Review of a minibinder against Pectinidae profilin

The target is profilin from Pectinidae, with the sequence: MSWKDYVEKSLRGNDGEDGSYMAGVFSLNGAPLAVHPSEFVPTDVQVKRLIDVIDGKDLEQLQTNGCIFHGMKFAFLKTDVNMVCLQRKRMKEGEELLENSRWPLCAYKTKQCILIRISKLGPVSGRENTGKTGQIGDYLNANLS

The starting binder is: LEELLKNFTPQQIEALIDEPSPLEIFIRISNILQANNPGWTRLQVRDAAIAVHKWIMERKAIKEAASQ

Here is the predicted structure of the unmutated complex.
Amino acid sequence: MSWKDYVEKSLRGNDGEDGSYMAGVFSLNGAPLAVHPSEFVPTDVQVKRLIDVIDGKDLEQLQTNGCIFHGMKFAFLKTDVNMVCLQRKRMKEGEELLENSRWPLCAYKTKQCILIRISKLGPVSGRENTGKTGQIGDYLNANLS
Amino acid sequence: LEELLKNFTPQQIEALIDEPSPLEIFIRISNILQANNPGWTRLQVRDAAIAVHKWIMERKAIKEAASQ
């Protein structure tokens, strides 16, 4: 199974359309291995920041200030083993962000790569976004032995 | 492991063994375990799914060798 198959099929979700999500698989140095859509190219620094947070570095700064990722601002929601979950928020105080545009983000660090999935189905999709990302990540980690 | 396998019917086990995709096998195992154990955390489902998946893949290899 190619990395492209992971982002376009495995990370797609059960009933998701092409436009319902963004996903990427990145090396642990932040370089893209595959992305969907092709425009989903966060910087290697942004990807490395999420790896660092999963590893327990600079978590308090992220909790307080959020982060910029792929031109969007995200607030911290939680961490779990190998995982960080964020939610899109307004760029500046006073700006409006529609409720359906408060997209959940899940990043899962495996032994070889980091999976990043953003659901565009609004905040109610957070549990499903995290669940899908976690299933694929758990599988990849188990097969790195 | 024997206790974990109680979450699956014999029909489910055979379908898993016959599924050609190791990833799809893992996904189905995880979903069945979570459905039968709604109070389990993600990590509990993960650890159980890894154990069951390993067993299914071993049974699959045995069946394939026997079927030549």

All structures and effects described here come from computational prediction, and none has been confirmed by experiment.

1. I27F, in helix 3 of the binder, is predicted to weaken binding greatly relative to the starting design. I27 only grazes target Q135 and I136, whereas the phenylalanine rests against both. In exchange, binder L23 loses its contact with target I136. The larger ring may take up space at its neighbor's expense, so closer contact at one position need not improve the whole interface. The starting design remains the current lead.

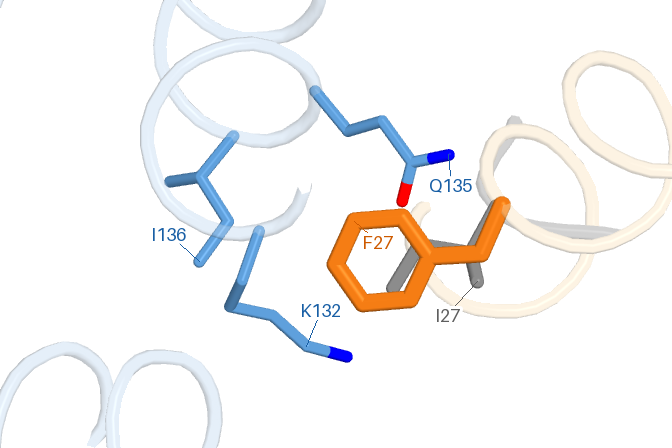
Binder mutation I27F beside target K132, Q135 and I136, with the old side chain in gray, the new one in orange and target residues in blue. Here and below, any dashes link polar atoms that lie close in one sampled model; the discussion ignores those that don't recur across predictions.

2. R46Y, in helix 4, makes the design much less likely to bind, by the model. R46 lies against target D138 without forming a salt bridge, and with tyrosine in its place the binder has no reliable placement on the target. A rigid aromatic ring may be harder to fit beside that aspartate than a flexible chain.

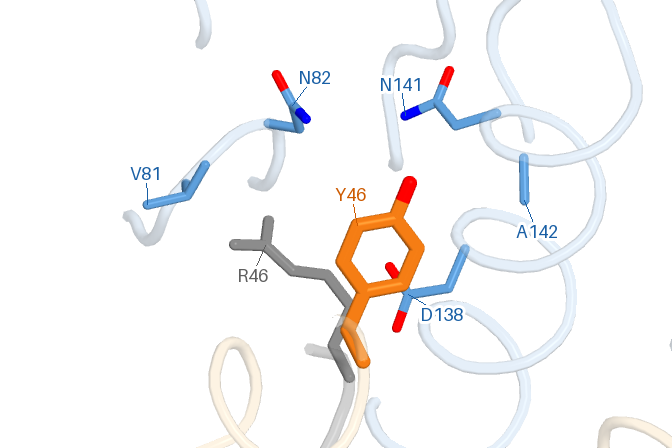
R46Y shown with target V81, N82, D138, N141 and A142.

3. F26I is predicted to diminish binding sharply. In the current lead, F26 reaches from helix 3 to target Q135, D138 and Y139; the isoleucine variant cannot be placed with confidence. Both side chains are hydrophobic, which suggests that the broad, flat shape of phenylalanine matters for covering this stretch of target helix.

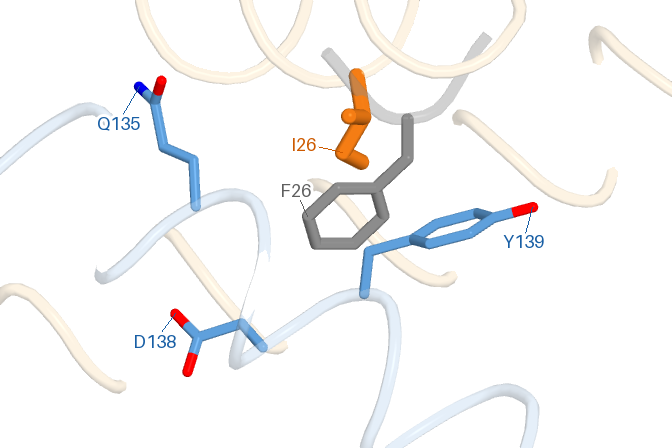
F26I next to target Q135, D138 and Y139.

4. P22K + F26A leaves the design far less likely to bind, according to the model. Both original residues sit in helix 3 and touch target Y139, and once they are replaced the arrangement of the complex is uncertain. Alanine removes the aromatic ring, while lysine puts a long, charged chain where a compact proline was. Poorer coverage of the target tyrosine is a plausible cause, but the two effects cannot be separated.

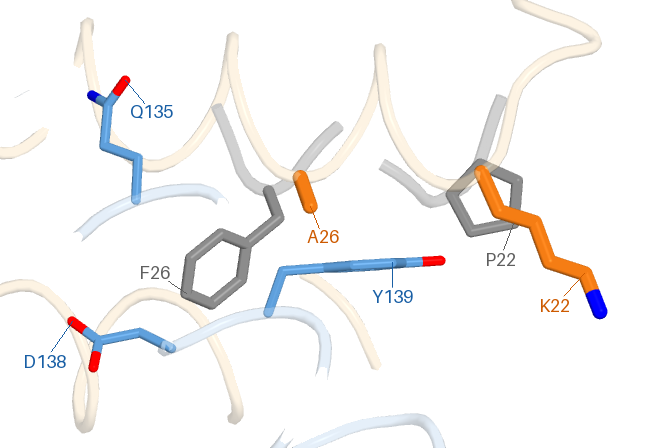
P22K + F26A with target Q135, D138 and Y139.

5. F26G + L43V is predicted to weaken binding severely. The mutations remove the ring that meets target Q135, D138 and Y139 and shorten the helix 4 leucine that meets target V81. No dependable bound structure emerges. Glycine offers no side chain and tends to destabilize helices, so the change at binder position 26 could be enough to explain the result, although neither mutation is tested alone.

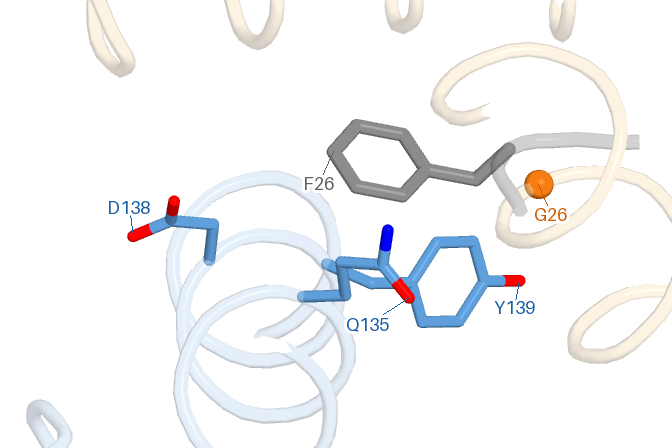
The F26G mutation near target Q135, D138 and Y139.

6. With R42M + I50M, predicted binding diminishes steeply. Binder R42, in helix 4, forms salt bridges with target D80 and D138, hydrogen bonds to the backbone of target V81 and lies against target M83. Farther along that helix, binder I50 touches target A142. The model finds no convincing position for the double mutant. Methionine is long and flexible but lacks arginine's charge and hydrogen bond donors, so loss of the polar network is a likely contributor; the share due to I50M is unknown.

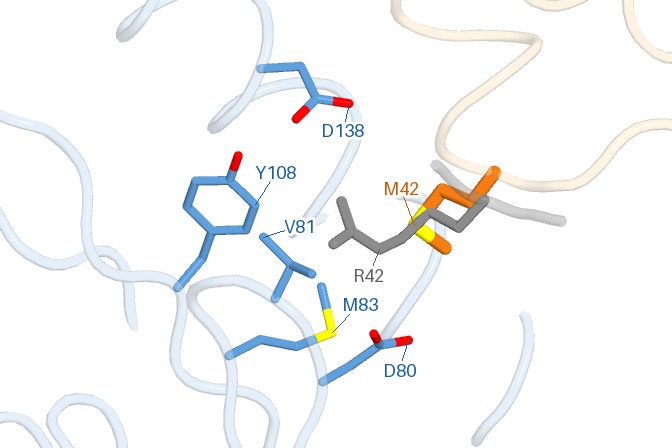
R42M among target D80, V81, M83, Y108 and D138.

7. R42L + R46H makes binding much less likely in the model. Both arginines contact target D138 in the current lead, and without them the binder's position is unresolved. Leucine cannot form salt bridges, and histidine is short and mostly uncharged at neutral pH. The pair probably leaves target D80 and D138 without a positive partner.

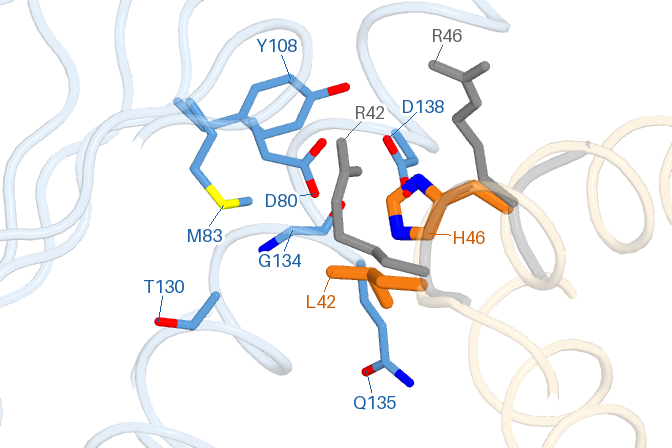
R42L + R46H laid onto the earlier design's pose, with target residues including D80, M83, Y108 and D138.

8. L43F is predicted to weaken binding by a wide margin. The phenylalanine keeps the leucine's contact with target V81 and also reaches target D80. However, neighboring binder R42 loses both its salt bridge to D80 and its contact with target M83. The ring appears to crowd the arginine's site, trading a charge pair for a less suitable contact between an aromatic group and a carboxylate.

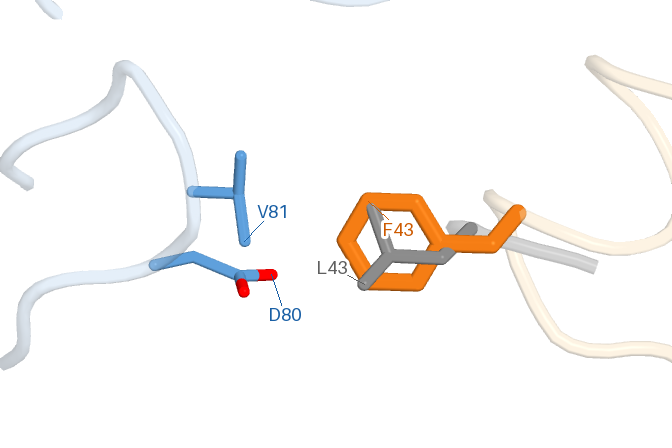
L43F beside target D80 and V81.

9. P22K + R42Q greatly diminishes predicted binding. It replaces both the proline that rests on target Y139 and the arginine that links target D80 and D138, and the resulting complex is too uncertain for contacts to be read. Glutamine can donate hydrogen bonds but is shorter than arginine and neutral, so polarity alone may be insufficient here. The lysine could also be responsible.

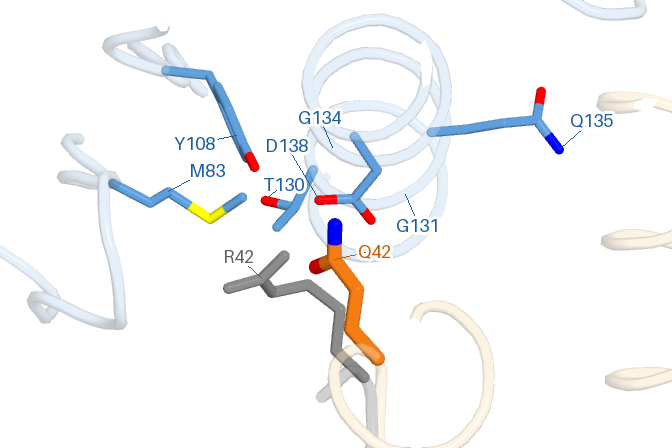
R42Q with nearby target residues, including M83, Y108, Q135 and D138.

10. R46G is predicted to boost binding. Glycine keeps only a faint contact with target D138, where the arginine lay against it, while binder H53, farther along helix 4, gains a contact with target Y139. Removing the side chain may let the helix settle more favorably against the target. That would also fit the poor result for bulky tyrosine in design 2, and it suggests that the charge at binder position 46 is dispensable. R46G is carried forward in the current lead.

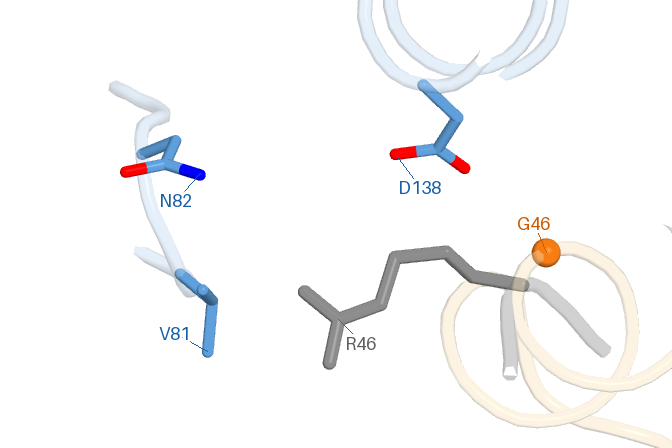
R46G alongside target V81, N82 and D138.

11. Adding L43V + H53M is predicted to strengthen binding further. Valine preserves the contact with target V81 using a smaller side chain. At binder position 53, the histidine's contact with target Y139 gives way to a methionine contact with target L144, and binder F26 and I50 now reach L144 as well. A hydrophobic cluster around this loop leucine is a reasonable explanation, though the gain belongs to the two mutations together. Both join R46G in the current lead.

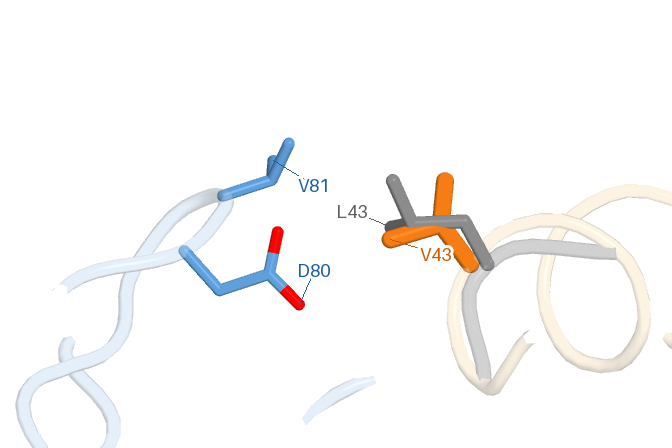
The L43V mutation next to target D80 and V81.

12. L23Y + V43Y is far less likely to bind than the current lead, by the model. Binder L23, in helix 3, fits against target M1, I136 and Y139, and binder V43 meets target V81. With two tyrosines, no trustworthy binding geometry is found. Either largely nonpolar site may lack room for a big ring with a hydroxyl group; at position 43, this would agree with the phenylalanine result in design 8.

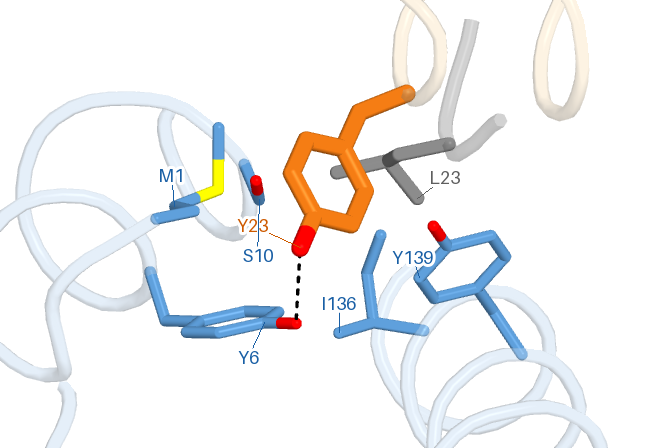
L23Y among target M1, Y6, S10, I136 and Y139.

13. R42F + I50V is expected to weaken binding drastically. Phenylalanine cannot reproduce the arginine's salt bridges to target D80 and D138, and valine trims the side chain that touches target A142 and L144. The model cannot settle on a bound orientation. Every replacement of binder R42 shares this result, which points to the arginine's importance, although each comes with a second mutation.

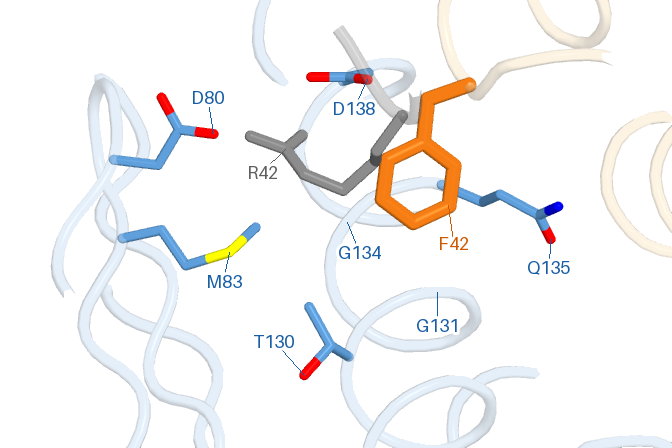
R42F with surrounding target residues, including D80, M83, Q135 and D138.

14. P20E + M53F is predicted to diminish binding substantially. Binder position 20 lies in a loop and has no consistent target contact as either proline or glutamate. F53 lies against target Y139 and A142, whereas methionine met target L144, and binder F26 and I50 also lose L144. Breaking up that cluster may account for the decline, but an indirect effect of removing the loop proline cannot be excluded.

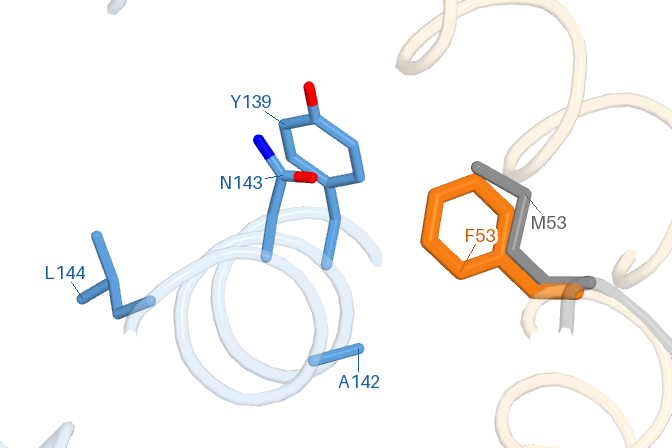
M53F near target Y139, A142, N143 and L144.

15. With P22Q + I27V, the model finds the design much less likely to bind. Binder Q22 still touches target Y139 and binder V27 still touches target Q135, as their predecessors do, so the contacts do not explain the result.

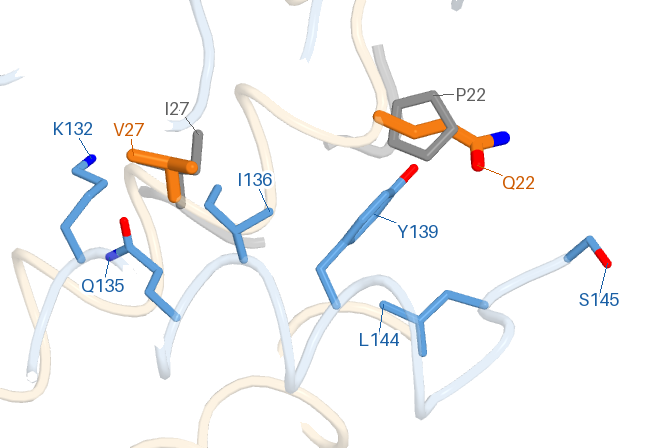
P22Q + I27V with target K132, Q135, I136, Y139, L144 and S145.

16. F26S + V43H weakens predicted binding heavily. In the current lead, F26 spans target Q135, D138, Y139 and L144, while V43 rests on target V81. The variant has no well-defined position on the target. Both mutations put polar side chains where nonpolar ones make contact, and small serine is unlikely to cover the surface that the ring does.

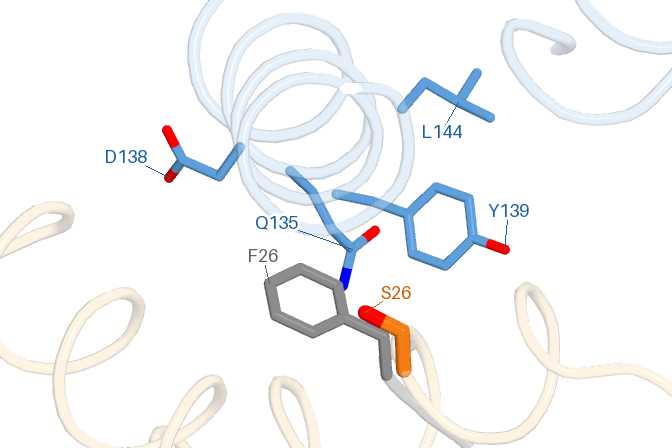
F26S beside target Q135, D138, Y139 and L144.

17. F26H is predicted to diminish binding greatly. Histidine retains a flat ring, yet the complex is too uncertain to show whether it keeps the contacts with target Q135, D138, Y139 and L144. Its ring is smaller and more polar than that of phenylalanine. Taken with F26I, this suggests that the site needs both aromatic shape and hydrophobic character.

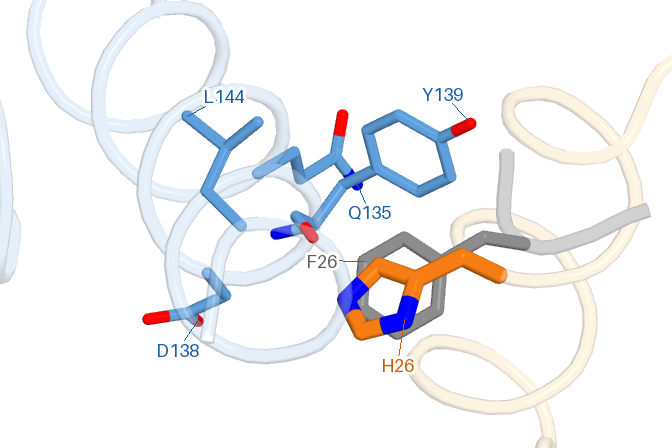
F26H shown with target Q135, D138, Y139 and L144.

The best design overall is design 11, which carries L43V + R46G + H53M and is far more likely to bind than the starting design, by the model. Its sequence is: LEELLKNFTPQQIEALIDEPSPLEIFIRISNILQANNPGWTRVQVGDAAIAVMKWIMERKAIKEAASQ

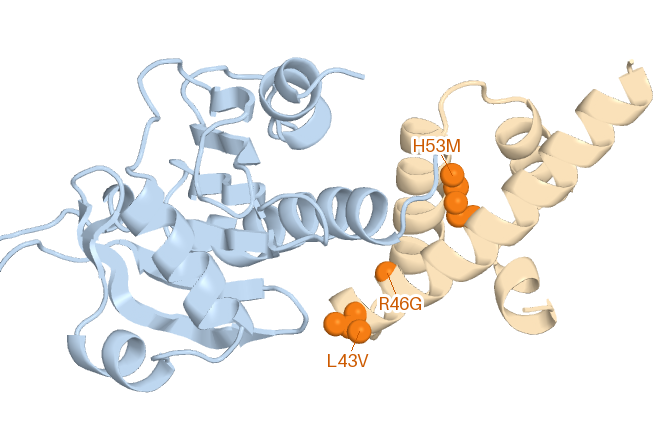
The whole final complex, with the target in pale blue, the binder in pale orange and the side chains that differ from the start as orange spheres.

The final interface is modelled with confidence, and the predictions favor a binder built around F26 and R42. At binder position 26 they favor phenylalanine, lying across target Q135, D138, Y139 and L144. At position 42 they favor arginine, whose long, positive side chain pairs with target D80 and D138 and hydrogen bonds to the V81 backbone, though its replacement is tested only in double mutants.

On binder helix 3, the predictions support keeping P22 against target Y139, aliphatic L23 against target M1, I136 and Y139, and I27 against target Q135. Binder S30 also touches Q135 and binder N31 hydrogen bonds to it, but neither is varied. On helix 4, they favor a modest aliphatic residue at position 43 for target V81, glycine at 46, and nonpolar I50 and M53 around target L144, which the untested binder K54 also reaches.

The changes to avoid, by these predictions, are aromatic rings at binder positions 27, 43 and 46 and smaller or more polar residues at 26. Paired mutations also argue, less directly, against a neutral residue at 42, replacing P22, tyrosine at 23 and phenylalanine at 53. The modelled target favors side chains that leave room for the existing contacts over larger ones that gain a contact at a neighbor's expense.